User: I'd like to learn what makes a nanobody better against one target, a winged helix-turn-helix transcriptional regulator from an unclassified euryarchaeote. Here are the two starting sequences, numbered straight along each chain.
Target: MRILERHILLLKTVRKEEPIGIIRLSELLKLPEHKVRYSLRILQQDGIIDPTPEGAVTTPKVREFLAELTESLEHFSTAVSTLRETLK
Starting nanobody: QVQLQESGGGLVQAGGSLRLSCAASGYTSSIIMMGWYRQAPGKEREFVAAISTGGSTYYADSVKGRFTISRDNAKNTVYLQMNSLKPEDTAVYYCAAATWSRDGFPYWGQGTQVTVSS

Folding the sequences together gives this model.
Amino acid sequence: MRILERHILLLKTVRKEEPIGIIRLSELLKLPEHKVRYSLRILQQDGIIDPTPEGAVTTPKVREFLAELTESLEHFSTAVSTLRETLK
Amino acid sequence: QVQLQESGGGLVQAGGSLRLSCAASGYTSSIIMMGWYRQAPGKEREFVAAISTGGSTYYADSVKGRFTISRDNAKNTVYLQMNSLKPEDTAVYYCAAATWSRDGFPYWGQGTQVTVSS
Repeated sequence: MRILERHILLLKTVRKEEPIGIIRLSELLKLPEHKVRYSLRILQQDGIIDPTPEGAVTTPKVREFLAELTESLEHFSTAVSTLRETLK
Repeated sequence: QVQLQESGGGLVQAGGSLRLSCAASGYTSSIIMMGWYRQAPGKEREFVAAISTGGSTYYADSVKGRFTISRDNAKNTVYLQMNSLKPEDTAVYYCAAATWSRDGFPYWGQGTQVTVSS
């Protein structure tokens, strides 16, 4: 849960501030640099961000990623709500 | 923990062509971008070109249309094809590599001299 939240926050920050580097991302997100590096590596492996000489940027794949993520989060939200109701 | 070795420098006449190579070794799986910088006598080192592991290319305005950066299928070697060379291109050319471990380009080769005579 927190790892996914970090990826989303980092991605949104890159989209807003691109091109952006690790130190500035760490400052803006209030995250240790190693967590920033891990998120950048994962997002690059999936083709969602790409390096430039001036820092990280988003790619056109960001739209598809956000749409798929939204669908997954909606499904998960429904499942959690159902489980919580069973505890009442 | 990444080592870079340049080759291909030399003396060439203005208008000529030269191809630089840079082979990476060591922990090459961490490399996200490779590129070239150059430094002429009495000047600061300047960016020339870079290519990401995804294939995106970047060029300084002074070399656009004349220089082409490429990467071979093995991913461990990059090339700089330099065409229409001018005396102003005379410099030591350095290969550089970036990783997500630090900002910028923390890894550098020893440099190769390119001299363009008029």
Where does the nanobody sit?

Expert: On a patch built from target helix residues (Ile22, Ile23, Arg37, Leu40, Arg41, Gln44, Gln45), strand residues (Ile49 to Thr52, and Ala56) and loop residues (Gly21, Gly47, Pro53). In the nanobody, Trp100 of CDR3 covers the most ground, packing on Leu40, Arg41, Gln44, Ile49, Pro51 and Ala56. CDR1 and CDR2 lie along Pro51, Thr52 and Pro53. Everything we discuss, structures and binding effects alike, is computed; none of it has been measured in a laboratory.

User: Take the starting design as the reference. Ser56, in CDR2, hydrogen-bonds the target's Asp50. Pick the right word for the S56V mutant's binding: stronger or weaker?

Expert: Weaker, by prediction, and by a large margin. The model finds no reliable placement for this mutant, so its contacts can't be read. Valine's side chain cannot hydrogen-bond, which probably leaves Asp50 without its polar partner. The reference stays.

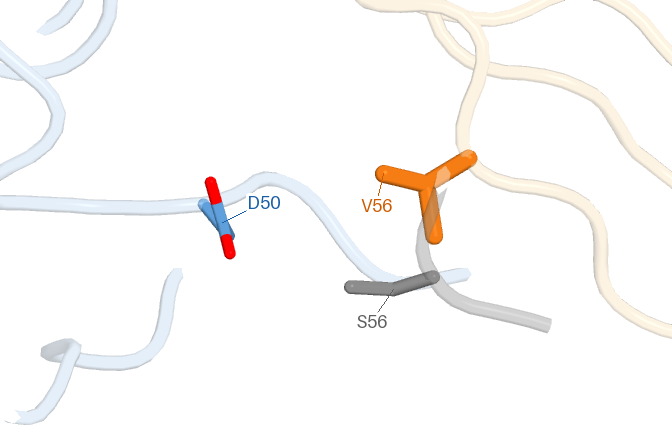
S56V in CDR2, with the old side chain in gray, the new one in orange and the target's Asp50 in blue. The close-ups each come from a single predicted structure, whose polar contacts are dashed; the description keeps to bonds found in a majority of the models.

User: Next, T53N/Y58M/D103L. Thr53 hydrogen-bonds Gln44. Tyr58 hydrogen-bonds the backbone of Pro51 and packs on Thr52 and Pro53. Asp103, in CDR3, packs on Gly21 and Ile22 and hydrogen-bonds the backbone of Ile22 and Ile23. Would one anticipate this mutant to bind the target less well than the reference?

Expert: Yes, much weaker binding is predicted, and the reference stays. Again the binding mode is too uncertain to list new contacts. Methionine and leucine can't replace the side-chain hydrogen bonds of Tyr58 and Asp103, a likely part of the loss, but three mutations together can't be ranked by blame.

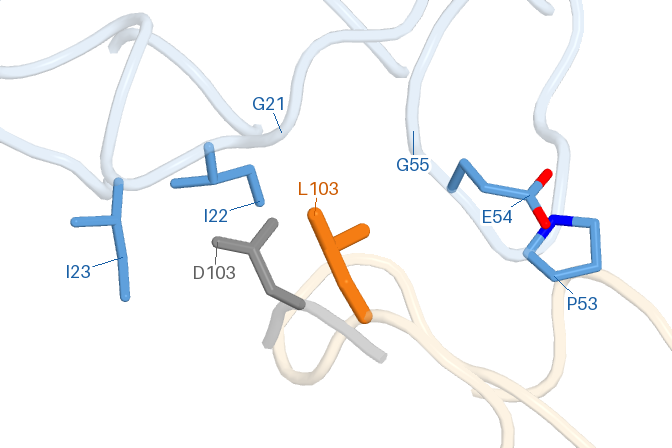
D103L in CDR3, near the target's Gly21, Ile22, Ile23, Pro53, Glu54 and Gly55.

User: Now M33I/Y58F/F105L. Met33, in CDR1, packs on Pro51, Thr52 and Pro53; Tyr58 has the contacts you just heard; Phe105, in CDR3, packs on Pro53. Would these mutations make the binder better?

Expert: Probably not; the mutant is predicted to be far worse, so the reference is unchanged. No dependable pose emerges. All three new residues are hydrophobic, so greasiness alone doesn't seem to be enough here. Phenylalanine lacks the tyrosine hydroxyl, and leucine lacks an aromatic ring, but the trial can't say which change matters most.

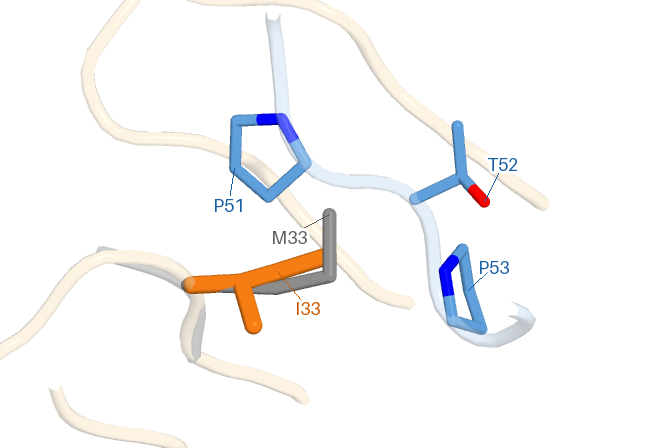
M33I in CDR1, laid onto the earlier design's pose, beside the target's Pro51, Thr52 and Pro53.

User: What about S56T/S101D/R102Y? Ser56 bonds Asp50, while Ser101 and Arg102, both in CDR3, only graze the target: Ser101 at Ile22 and Arg37, Arg102 at Ile22. True or false: this mutant would outperform the reference in binding the target.

Expert: False; it is predicted to underperform, and the reference stays. The modelled interface isn't settled enough to show what the new side chains do. Threonine keeps a hydroxyl and aspartate could suit nearby arginines, so simple chemistry doesn't explain the loss, and the three mutations can't be separated.

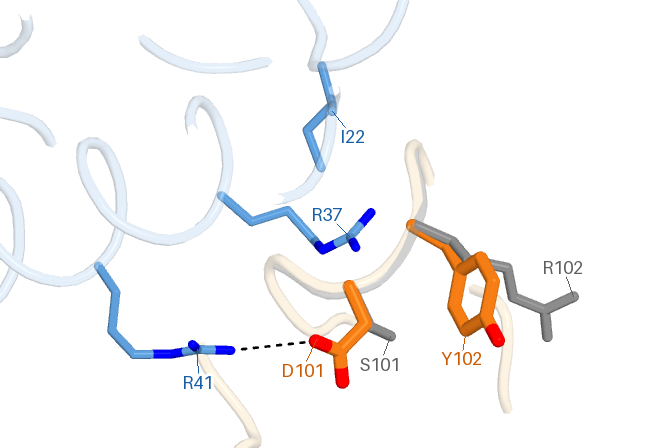
S101D and R102Y in CDR3, near the target's Ile22, Arg37 and Arg41.

User: Then G54R/S101Q. Gly54, in CDR2, has no steady contact with the target, and Ser101 has only its light touch on Ile22 and Arg37. Pick the right word for the mutant's binding: stronger or weaker?

Expert: Stronger, according to the prediction, so this mutant becomes the reference. Arg54 now packs on the target's Gly47 and Asp50, and its positive charge plausibly suits the acidic Asp50. Gln101 still touches Ile22 and Arg37 only lightly. Arg54 gains the clearer contact, but the two mutations came together.

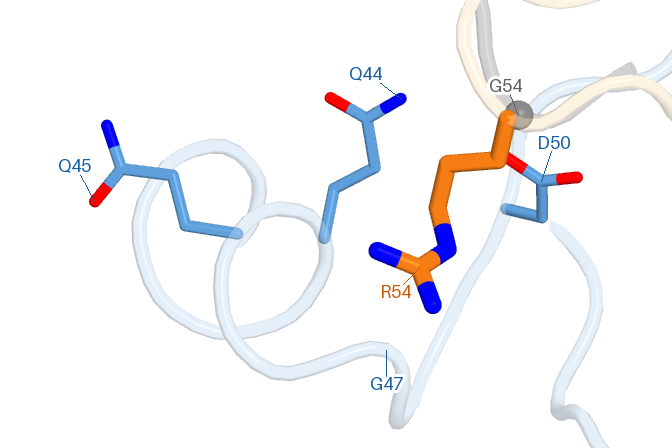
G54R in CDR2, with the target's Gln44, Gln45, Gly47 and Asp50.

User: From that new reference, consider F105D. Phe105 packs on Pro53. Would one anticipate the mutant to bind the target less well than the reference?

Expert: Yes, far weaker binding is anticipated by the model. The mutant has no trustworthy pose. A small charged side chain is a poor substitute for an aromatic ring against proline, which is the likely reason. This time the mutation stands alone, so the loss belongs to position 105. The reference holds.

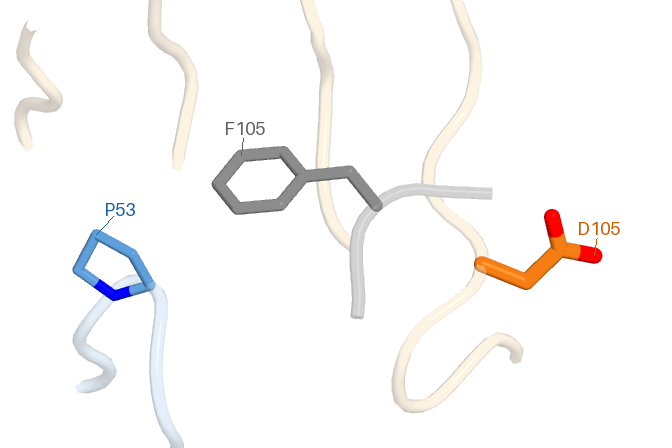
F105D in CDR3, facing the target's Pro53.

User: Now Q101D. Gln101 lightly touches Ile22 and Arg37. Would it make the binder better?

Expert: Probably not; predicted binding looks unchanged, and the reference is kept. Asp101 does form a salt bridge with the target's Arg41, as opposite charges should. Elsewhere, the binder's Arg54 comes close to the target's Lys61, which has the same charge. The contacts don't settle why the salt bridge brings no net gain.

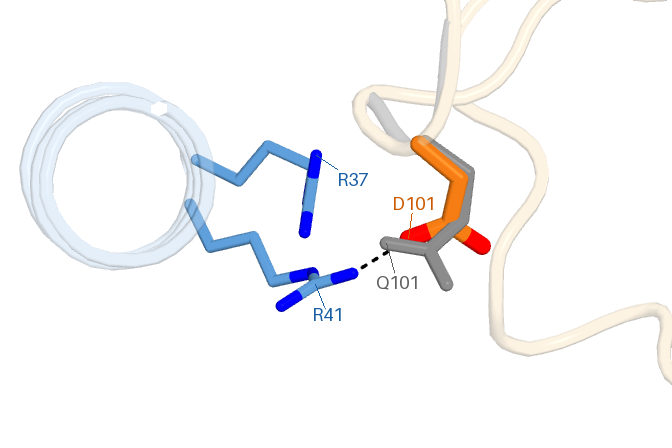
Q101D in CDR3, near the target's Arg37 and Arg41.

User: Next, Y58Q/D103I. In this reference Tyr58 packs on Thr52 and Pro53, without its earlier hydrogen bond to Pro51. Asp103 still packs on Gly21 and Ile22 and bonds the backbone of Ile22 and Ile23. True or false: the mutant would outperform the reference in binding the target.

Expert: False; the prediction is that it would underperform badly. The pose can't be relied on. Isoleucine cannot make Asp103's side-chain hydrogen bonds, and glutamine has no ring to lay against Pro53; either could contribute. The reference stays.

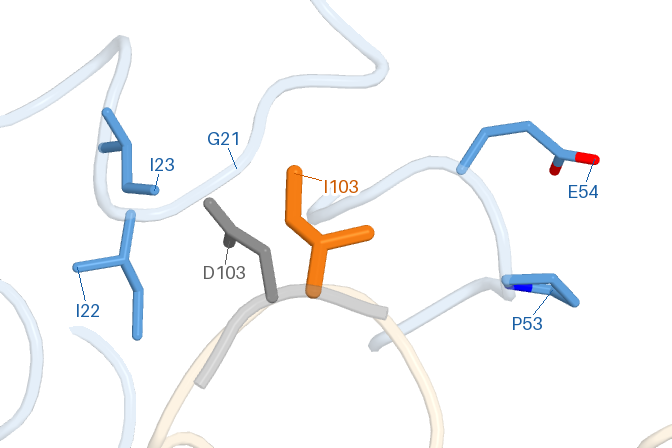
D103I in CDR3, near the target's Gly21, Ile22, Ile23, Pro53 and Glu54.

User: And T53Q? Thr53 hydrogen-bonds Gln44. Pick the right word for the mutant's binding: stronger or weaker?

Expert: Neither; the two are predicted to be about equal, so the reference stays. Gln53 loses that hydrogen bond and merely brushes Gln44. The bond therefore seems to add little by itself.

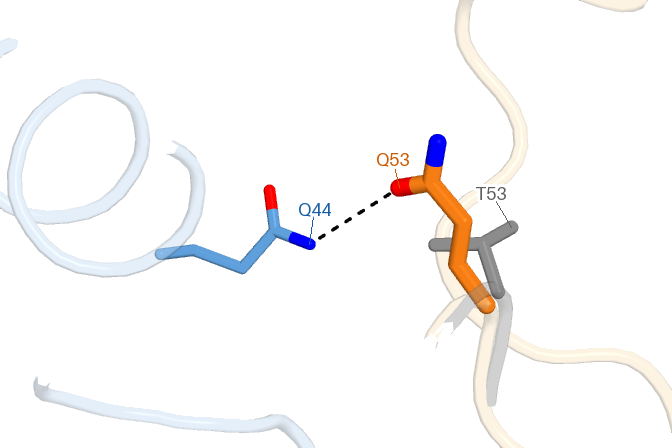
T53Q in CDR2, beside the target's Gln44.

User: Back to position 101 with Q101R. Gln101 has only its light contact with Ile22 and Arg37. Would one anticipate the mutant to bind the target less well than the reference?

Expert: Yes, weaker binding is predicted. Arg101 packs on the target's Arg37, giving more contact but placing two positive charges together, a plausible cause. Arg54 also moves close to Lys61, another like-charged pair. The reference is unchanged.

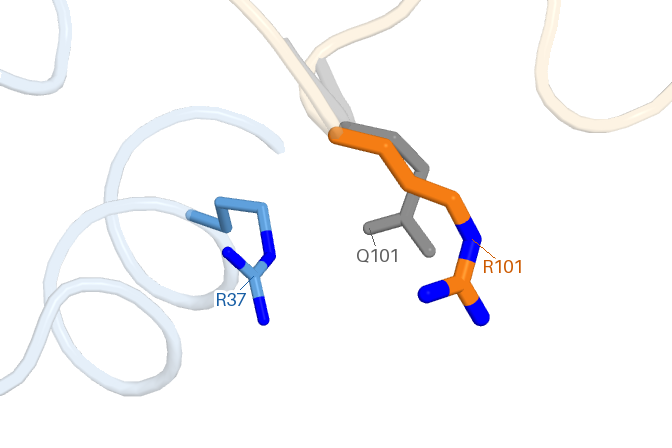
Q101R in CDR3, against the target's Arg37.

User: Now R54G/S56G/F105S. Arg54 packs on Gly47 and Asp50, Ser56 bonds Asp50, and Phe105 packs on Pro53. Would these mutations make the binder better?

Expert: Probably not; it looks far worse in the predictions, and the reference remains. No firm pose is available. All three side chains shrink, probably giving up contact with both Asp50 and Pro53, though their shares can't be separated.

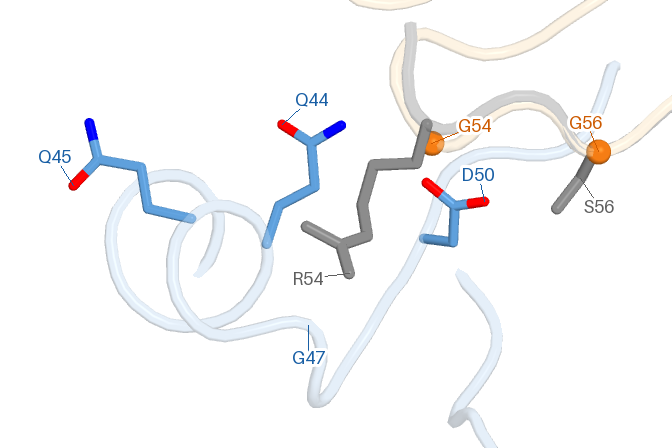
R54G and S56G in CDR2, laid onto the earlier design's pose, near the target's Gln44, Gln45, Gly47 and Asp50.

User: Try Y58H by itself. Tyr58 packs on Thr52 and Pro53. True or false: the mutant would outperform the reference in binding the target.

Expert: True; it is predicted to outperform it, and it becomes the reference. His58 packs on the same two residues, so an aromatic ring remains against Pro53. Arg54 again sits near Lys61. These contacts don't explain the gain.

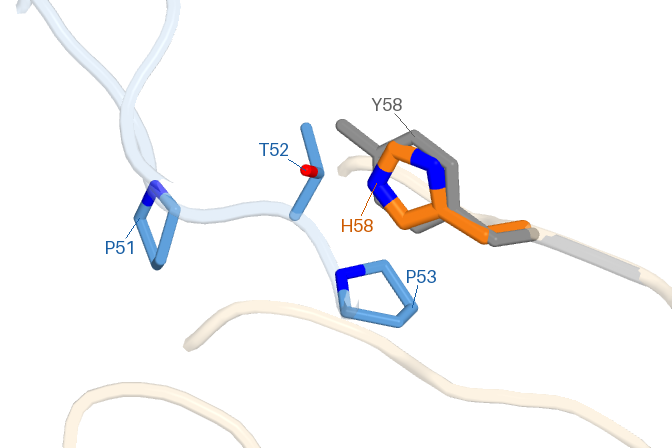
Y58H in CDR2, with the target's Pro51, Thr52 and Pro53.

User: With His58 in place, consider S56E/Q101N. Ser56 bonds Asp50, and Gln101 now packs on Arg37. Pick the right word for the mutant's binding: stronger or weaker?

Expert: Weaker, and by a wide margin in the prediction, so the reference stays. The model gives no secure pose. Glutamate would bring a negative charge towards the negative Asp50, a likely problem, but the contribution of Q101N can't be isolated.

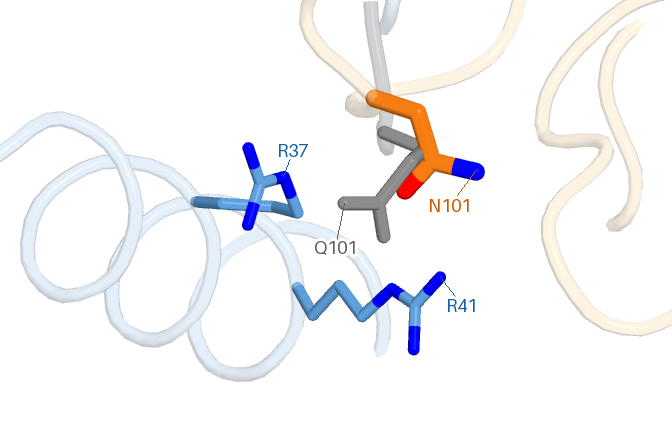
Q101N in CDR3, near the target's Arg37 and Arg41.

User: Next, M33V/A50I/D103Y. Met33 packs on Pro51, Thr52 and Pro53; Ala50, in CDR2, only grazes Pro53; Asp103 holds Gly21, Ile22 and the Ile22 and Ile23 backbone. Would one anticipate the mutant to bind the target less well than the reference?

Expert: Yes, much weaker binding is expected from the model, and the reference is kept. The contacts are again unreadable. Replacing Asp103 removes its negative charge and changes its size considerably, which may disturb a close fit, but the other two mutations could contribute.

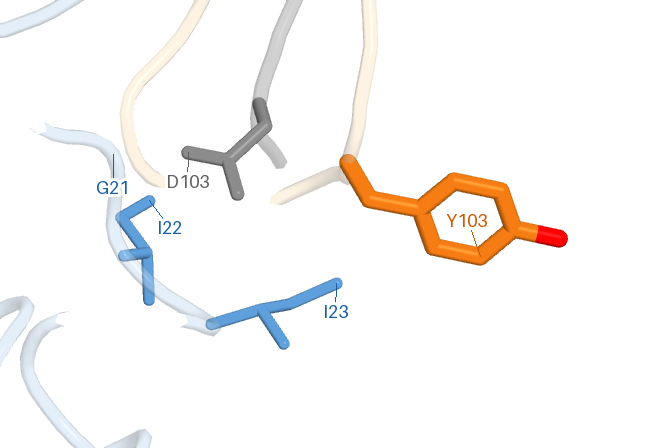
D103Y in CDR3, laid onto the earlier design's pose, near the target's Gly21, Ile22 and Ile23.

User: Now M33L/S56N/P106G. Met33 packs on Pro51, Thr52 and Pro53, Ser56 bonds Asp50, and Pro106, in CDR3, has no steady target contact. Would these mutations make the binder better?

Expert: Probably, yes: predicted binding improves, and this mutant becomes the reference. Leu33 keeps all three packing contacts, Asn56 keeps the hydrogen bond to Asp50, and Gly106 still touches nothing steadily. Arg54 no longer crowds Lys61, while Ile32's packing on Gln44 and Trp100's hydrogen bond to Gln44 disappear. Preserved chemistry fits the result, but no single mutation can claim the gain.

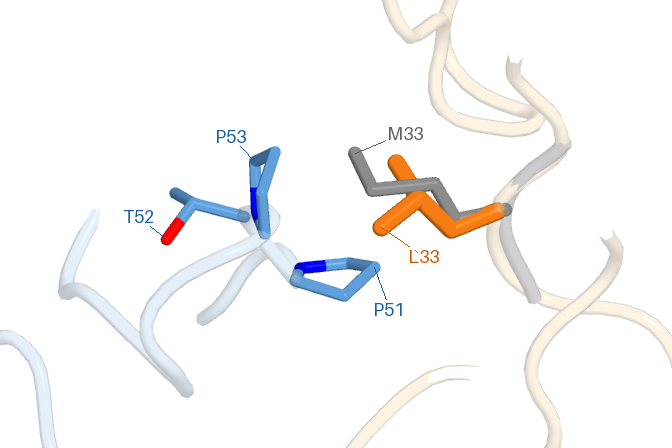
M33L in CDR1, against the target's Pro51, Thr52 and Pro53.

User: What about W100Q? Trp100 packs on Leu40, Arg41, Gln44, Ile49, Pro51 and Ala56. True or false: the mutant would outperform the reference in binding the target.

Expert: False; it is predicted to underperform. Gln100 hydrogen-bonds Gln44, and Ile32 packs on Gln44 again, but Trp100's broad packing is gone, probably the main cost. Thr53 also loses its bond to Gln44, and Arg54 returns to Lys61's side. The reference stands.

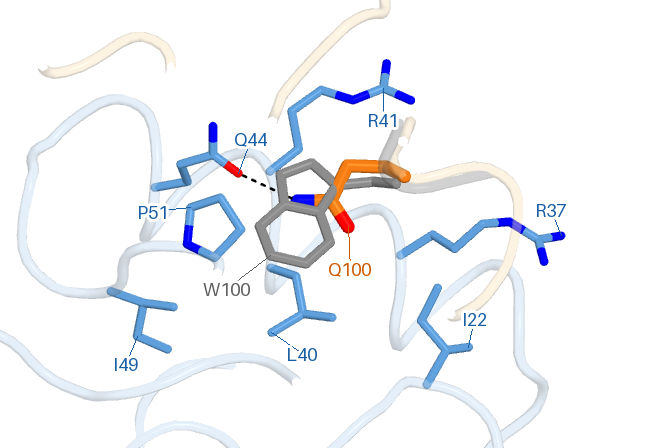
W100Q in CDR3, amid the target's Ile22, Arg37, Leu40, Arg41, Gln44, Ile49 and Pro51.

User: So which design comes out on top overall?

Expert: The reference carrying M33L, G54R, S56N, Y58H, S101Q and P106G. It is predicted to bind far better than the start, with a confidently modelled interface, though real binding remains unknown.
Final nanobody: QVQLQESGGGLVQAGGSLRLSCAASGYTSSIILMGWYRQAPGKEREFVAAISTRGNTHYADSVKGRFTISRDNAKNTVYLQMNSLKPEDTAVYYCAAATWQRDGFGYWGQGTQVTVSS

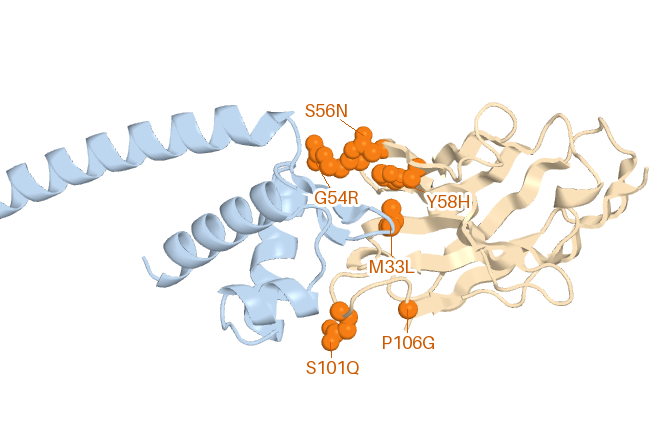
The whole final complex, with the target in pale blue, the binder in pale orange and the side chains that differ from the start as orange spheres.

User: What does this target want from a binder?

Expert: The predictions favor a large aromatic at 100, where tryptophan spans Leu40 to Ala56, and phenylalanine at 105 against Pro53; aspartate there fails alone. They favor keeping Asp103 for the Ile22 and Ile23 backbone: leucine, isoleucine and tyrosine all appear in much weaker mutants, though always with other mutations.

Facing Asp50, position 56 seems to want a small polar side chain. Serine and asparagine serve, valine fails alone, and glycine and glutamate fail in company; threonine's case is unclear. Arginine at 54 looks helpful beside Asp50, though it was never tested alone.

Along Pro51 to Pro53, leucine or methionine suits 33, while isoleucine and valine appear only in losing combinations. At 58, histidine is favored over tyrosine. Position 53 tolerates threonine or glutamine. At 101, glutamine or aspartate is acceptable, but arginine is best avoided beside Arg37.